The target was the copper-binding periplasmic protein CusF from Leptothrix ochracea. The site addressed here combined an exposed β-strand, a neighbouring loop rich in methionine and proline, and a border of charged residues.

Target sequence: MLTPISPILRRALALTSLACTAFITLGTAVSAHAEPVKGEVIKVMASQQKLTLRHEAIPSLDMPPMTMNYRVAKPELLSSVKAGDKVIFEAEDRQGNFIVTQLKVQP

The starting design was an 83-residue minibinder: SSYYYYYFEVEDKDGDVDEFYFYTSDREERERALRAPAKQMANIFRNNDNDDDDSLYFRFYGRGDDADDIRDFLLEYIRRYRQ

Backbone model:
């Protein structure tokens, strides 16, 4: 499926292509590998296998800093966290279903 | 500086609620921030096997002069991802 890079984005790509010429040093080094994301647990909804995370930007998912509900890949990921915990996590976009695949508390 | 605060929730007929919050001081970033929630909400609509929006409850609260415009953008994004 083609992602439409519209004419507006083409002009922005021309200007940000000078910035994207430096992009090899920024984009590929940052988002080319799965990286843990820092966040804070706002709410745990264990019966639904979900939690609410306030987190730093996730460039690989095109997310700015935000707070959002996530499903977890395995219910045991929720067993060691509670509201207020600072965490490091990894998430995936599975066809619009954003799934936390790793989650660790940072005391 | 000004902050834009948006809260969205979807409650399905079984009472399961998904909530989305974000704050941004960057006007251009607000539309980008809506994409992930819109994808997830559209996925919820599709997964219910129910094309009738009456079986899902959508609530939106926006703080900012553009709250109605952001709500309309979110709904359009949801429709786009449902297709």
């Amino acid at each position: 499926m083609l992602t439409p890079i519209s004419p507006i984005l083409r002009r922005a790509l021309a200007l940000t292509s000078l910035a994207c010429t430096a992009f090899i040093t920024l984009g590929t080094a940052v988002s080319a590998h799965a990286e843990p994301v820092k966040g804070e647990v706002i709410k745990v909804m264990a019966s639904q296998q979900k939690l609410t995370l306030r987190h730093e930007a996730i460039p690989s998912l095109d997310m700015p800093p935000m707070t959002m509900n996530y499903r977890v890949a395995k219910p045991e990921l929720l067993s060691s966290v509670k509201a207020g915990d600072k965490v490091i996590f990894e998430a995936e976009d599975r066809q619009g279903n954003f799934i936390v695949t790793q989650l660790k508390v940072q005391p | 500086s000004s902050y834009y605060y948006y809260y969205f929730e979807v409650e399905d007929k079984d009472g399961d609620v998904d909530e989305f919050y974000f704050y941004t001081s960057d006007r251009e970033e607000r539309e980008r921030a809506l994409r992930a929630p819109a994808k997830q909400m559209a996925n919820i609509f599709r997964n219910n096997d129910n094309d009738d929006d009456d079986s899902l409850y959508f609530r939106f609260y926006g703080r900012g002069d553009d709250a109605d415009d952001i709500r309309d953008f979110l709904l359009e994004y949801i429709r786009r991802y449902r297709q």

All structures and outcomes described below were predicted by computation, and none was measured. Initially, the binder's second strand paired with target T67 and N69, while its first helix lay across target M63, P64, M66, M68 and F98. Each round modified the best design so far, termed the current lead. All substitutions refer to the binder.

## Round 1

D16I, A36N and K39Q altered residues that touched target Q48, packed against target M63, M68 and F98, and formed a salt bridge with target D93, respectively. With these introduced, predicted affinity fell sharply. No reliable complex emerged, possibly because a polar amide entered a hydrophobic patch while a charge pair was removed.

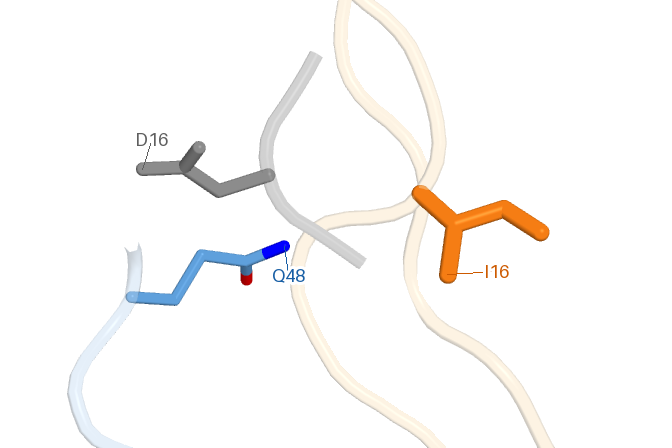
D16I beside target Q48, with the old side chain in gray, the new one in orange and target residues in blue. Only one of the repeated predictions is pictured each time, with dashes for its possible hydrogen bonds; the text counts only contacts that most of the models share.

## Round 2

P37I replaced a proline in the first helix that rested on target M66 and M68. As a result, a large gain in affinity was predicted, and the variant became the current lead. I37 touched only M66, but the binder shifted, bringing its N43 against target N97 and its R46 into a hydrogen bond with the backbone of target Q95. Proline cannot donate a backbone hydrogen bond, so its removal probably regularized the helix.

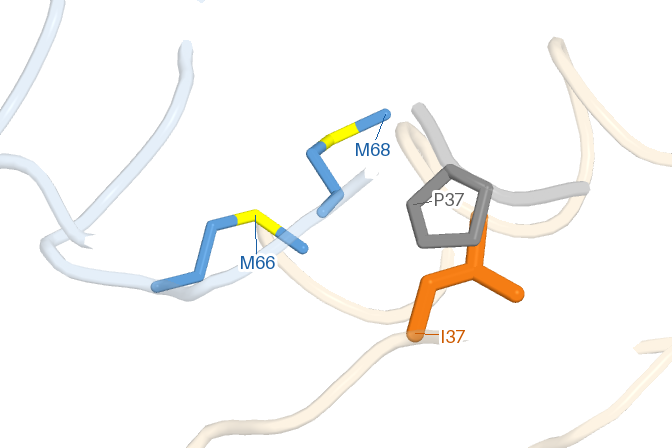
P37I with target M66 and M68.

## Round 3

E19Q, F20V and Y21F changed strand residues that engaged target K43, M68 and T67, respectively, while A33Y replaced an alanine against target P64 and M66. The predicted binding verdict was strongly unfavorable. The K43 salt bridge and the backbone pairing with T67 disappeared, V20 moved to target M66, and Y33 lay on target D62 and P64. The bulky tyrosine may have helped displace the strand.

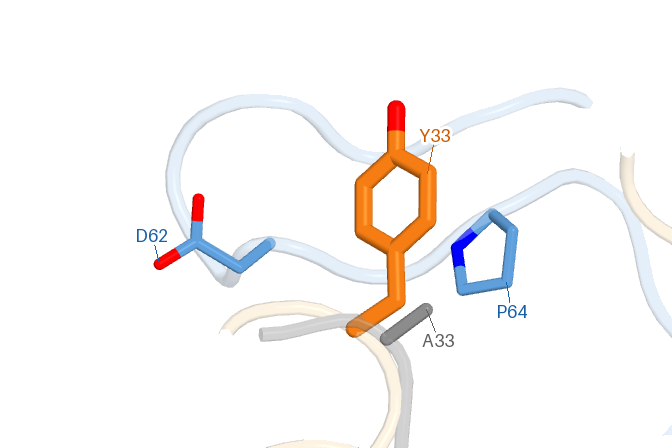
A33Y with target D62 and P64.

## Round 4

Q40R replaced a glutamine that packed on target M68 and F98 and hydrogen-bonded to the backbone of target N69. The variant was predicted to rank alongside the current lead, which was retained. R40 kept only the F98 contact, but new hydrogen bonds from binder V17 to target N69 and binder N43 to target Q95 may have compensated.

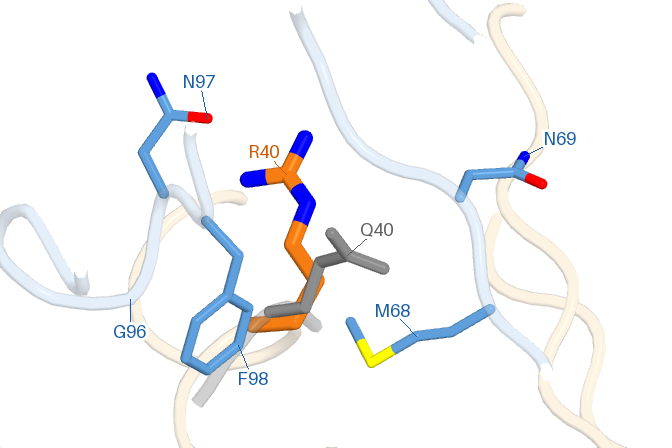
Q40R with target M68, N69 and F98.

## Round 5

E19R, R35K and K39S changed the salt-bridge partners of target K43, D62 and D93, and R46H changed the residue bonded to target Q95. Carrying these, the binder was predicted to bind far worse than the current lead. Its placement became uncertain, plausibly because R19 set a positive charge near K43 while S39 could not pair with D93.

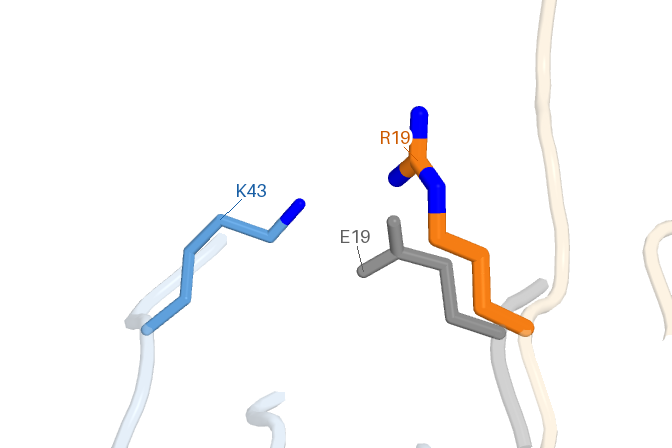
E19R with target K43.

## Round 6

E19W, A33F and R46L put hydrophobic side chains at positions that had contacted target K43, P64 and M66, and Q95, respectively. With these introduced, modelled affinity dropped steeply, and no dependable binding mode remained. Neither tryptophan nor leucine could reproduce the original polar interactions, and phenylalanine may have crowded the target loop.

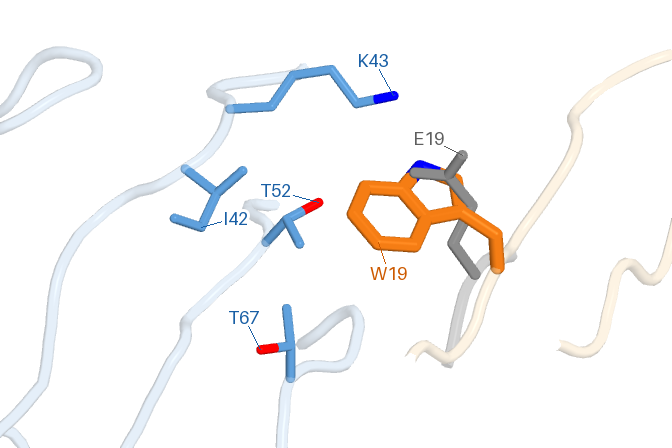
E19W with target K43, T52 and T67.

## Round 7

R32V removed an arginine that paired with target D62 and packed on P64, while A33L and I37M changed two neighbours of target M66. Much affinity was predicted to be lost as a result. The complex could not be modelled reliably, which suggested that added hydrophobic bulk did not make up for the missing charge.

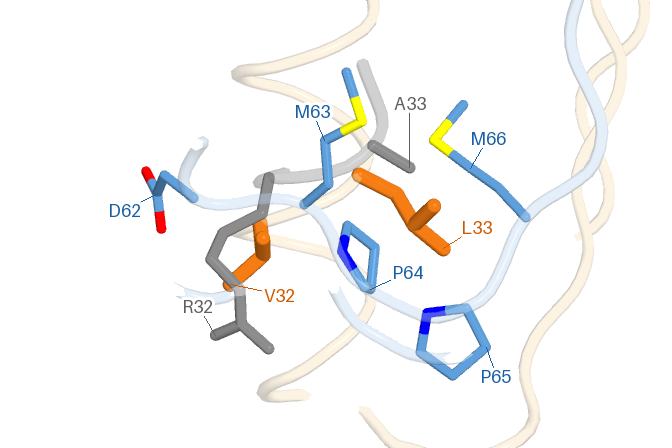
R32V and A33L with the target loop from D62 to M66.

## Round 8

E19D and R32K conserved the charges facing target K43 and D62, and A36L enlarged a residue touching target M63. The computed verdict on binding was decidedly unfavorable, with no well-defined complex. Charge alone may have been insufficient without the original reach and geometry, or leucine may have fitted poorly.

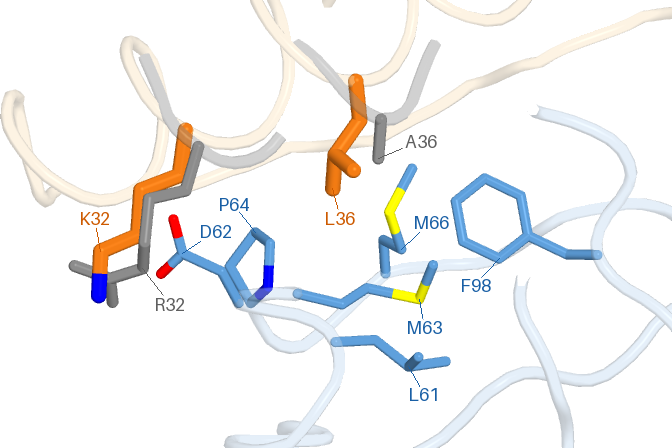
A36L and R32K with target D62, M63, M66 and F98.

## Round 9

F20I and Y21H altered the strand contacts with target M68 and T67, while A36I and I37A moved bulk between positions touching target M63 and M66. The variant was predicted to rank below the current lead. I20 and H21 preserved their contacts and I36 reached target M63, M66, M68 and F98, but A37 lost touch with the target. Broader packing at position 36 apparently did not offset the other changes.

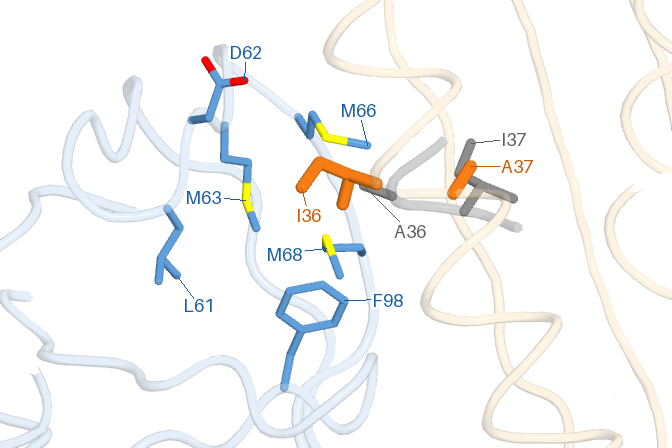
A36I and I37A with target M63, M66, M68 and F98.

## Round 10

F20W, R32M, I37L and K39Y replaced residues contacting target M68, D62, M66 and D93, respectively. Carrying them, the binder was expected to bind much worse than the current lead, and it found no settled position. The removal of salt-bridge partners for both target aspartates offered one explanation.

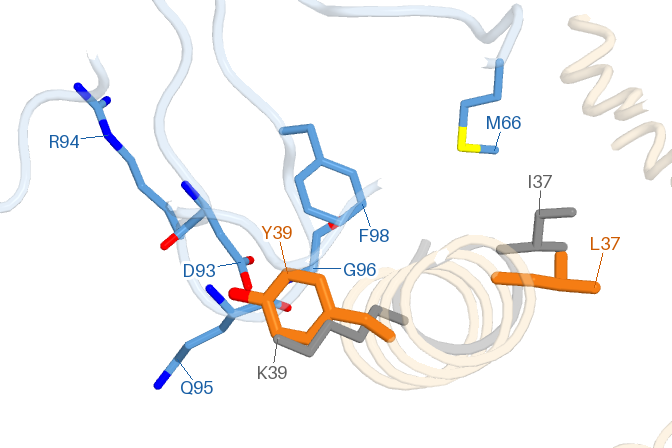
K39Y and I37L with target M66, D93 and F98.

## Round 11

F20I and F22L replaced aromatic rings lying on target M68 and M66, and R46Q shortened the side chain bonded to target Q95. With these introduced, predicted affinity fell. I20 still met M68, but L22 only grazed target P65 and M66, and Q46 made no lasting contact. Smaller side chains probably covered the methionines less well.

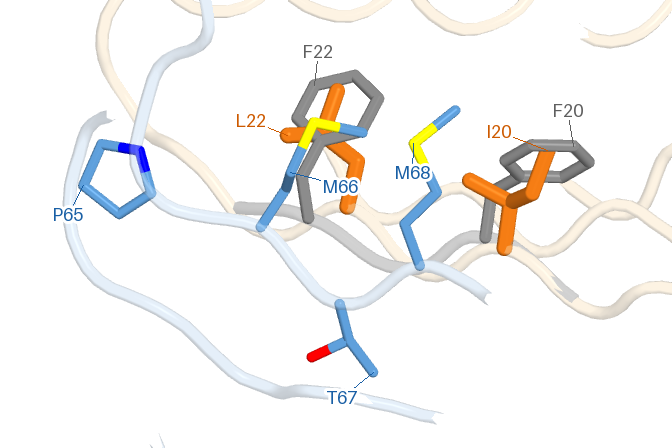
F20I and F22L with target P65, M66 and M68.

## Round 12

Y21N and F22I changed strand residues against target T67 and M66, while A33Y and R35K changed helix residues against target P64 and D62. A large loss of affinity was computed, and the binding mode was unresolved. As in rounds 3 and 6, a ring at position 33 may have been too large, although it was never tested alone.

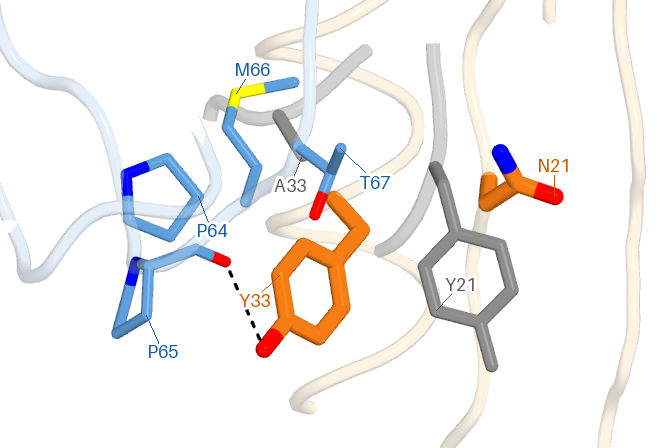
A33Y and Y21N with target P64, P65, M66 and T67.

## Round 13

D18R reversed the charge paired with target K50, and F20I, Y21R and E29K altered contacts with target M68, T67 and P64. The predicted verdict was heavily unfavorable. No credible complex formed, perhaps because R18 faced the positive charges of target K50 and R71.

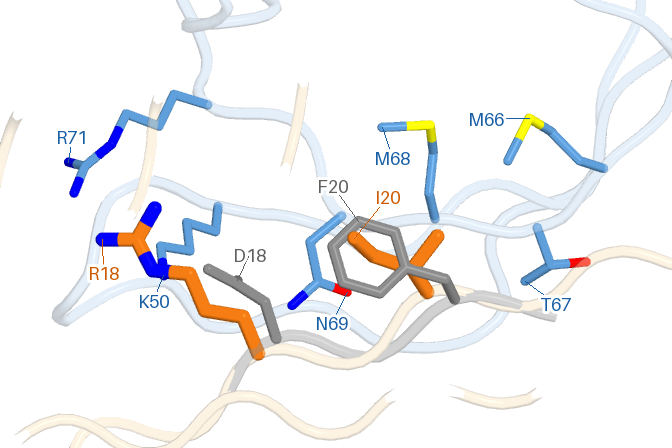
D18R and F20I with target K50, M68, N69 and R71.

## Round 14

N43A trimmed a binder asparagine that lay against target G96 and N97. The variant was predicted to rank below the current lead as a binder. A43 kept both contacts in a shifted complex, so the contacts did not explain the decline. The polar amide may simply have suited this loop better.

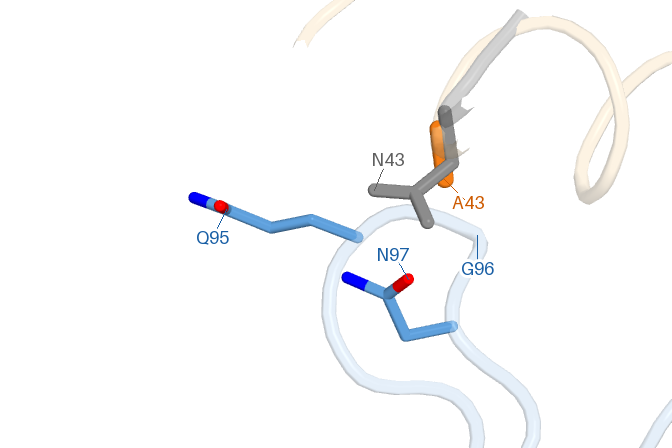
N43A with target Q95, G96 and N97.

## Round 15

A36T and Q40R changed residues touching target M63 and target M68, N69 and F98, respectively, while Y23G and Y81R changed residues without stable target contacts. Carrying all four, the binder was predicted to bind better and became the current lead. T36 packed on target M63, M66, M68 and F98, and binder D16 gained salt bridges with target K50 and R71, although R40 also approached the like charge of R71. Since Q40R alone had been neutral, threonine filling the hydrophobic patch was a plausible contributor, but its effect was not isolated.

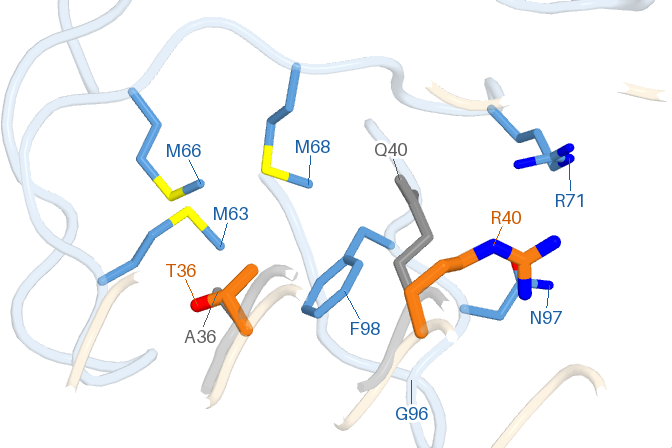
A36T and Q40R with target M63, M66, M68, R71 and F98.

## Round 16

E19A and R35E changed the salt-bridge partners of target K43 and D62, and F22Y added a hydroxyl to the ring on target M66. With these introduced, computed affinity fell markedly, leaving no trustworthy complex. Repulsion between E35 and D62 was a likely contributor.

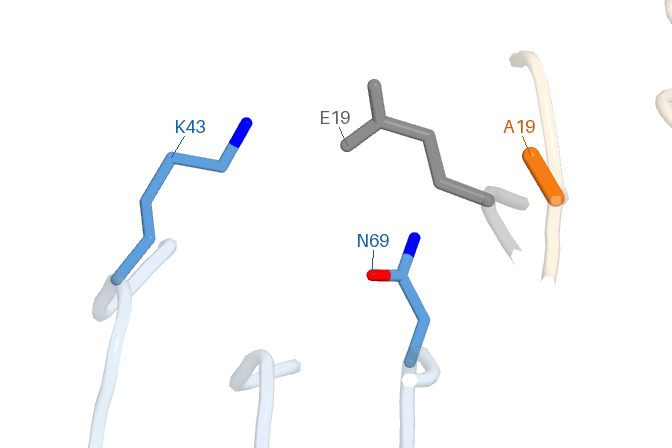
E19A with target K43 and N69.

## Round 17

Y21R replaced the tyrosine that paired with and packed on target T67, while F8V and T24S lay outside the stable interface. As a result, affinity was predicted to be gained, and the variant became the current lead. R21 kept both interactions with T67, and binder R40 bonded to the backbone of target G96, while binder D18 lost its contacts with target K50 and N69. These changes gave no clear explanation, and the two substitutions outside the interface may have acted through the binder's fold.

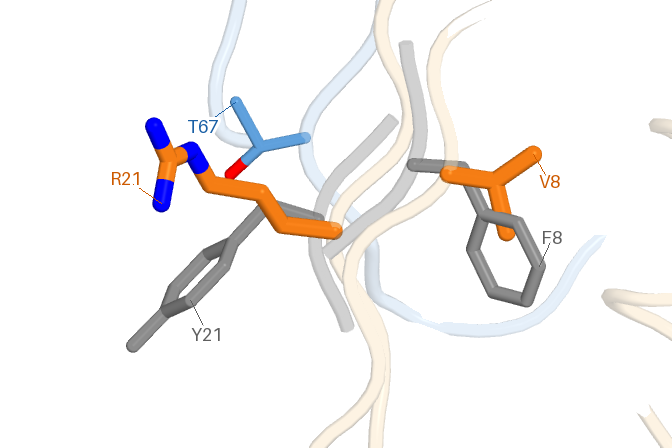
Y21R and F8V, shown with target T67.

## Round 18

V17D changed a residue whose backbone bonded to target K50 and N69, and R21E, F22Y and R46A changed contacts with target T67, M66 and Q95. The predicted binding verdict was strongly unfavorable. The strand's backbone bonds survived, but E21 no longer packed on T67, Y22 moved to target P64, and A46 lost Q95. Strand pairing thus appeared insufficient without side-chain support.

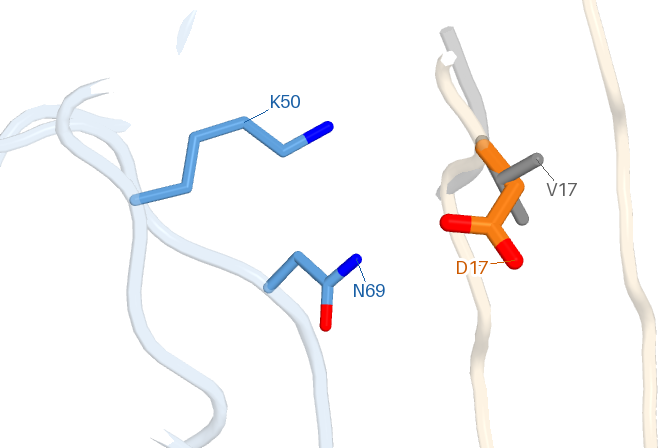
V17D with target K50 and N69.

## The resulting design

The best design was that of round 17, which carried F8V, Y21R, Y23G, T24S, A36T, P37I, Q40R and Y81R. Its interface was modelled with confidence, and it was predicted to bind far better than the starting design.

Final sequence: SSYYYYYVEVEDKDGDVDEFRFGSSDREERERALRTIAKRMANIFRNNDNDDDDSLYFRFYGRGDDADDIRDFLLEYIRRRRQ

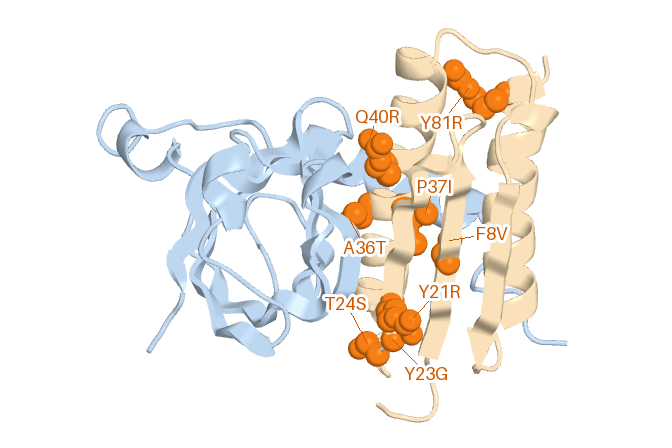
The final complex, with the target in pale blue, the binder in pale orange and the substituted side chains as orange spheres.

The predictions favored a binder strand whose backbone at positions 17, 19 and 21 bonded to target K50, N69 and T67, with acidic D16 and D18 facing the basic patch of target K50 and R71. Target M66, M68 and F98 were best covered by an aromatic F20, a small A33 and a compact T36. Along the helix, the favored arrangement paired R32 and R35 with target D62 and K39 with target D93, and set polar N43 and long R46 against the target loop at Q95.

The predictions disfavored proline at position 37 and alanine at position 43, each shown by a single substitution. Bulky residues at 33, replacement of E19, F20, F22 or R46, and loss or reversal of the paired charges also accompanied poorer predicted binding, although always in combination with other changes.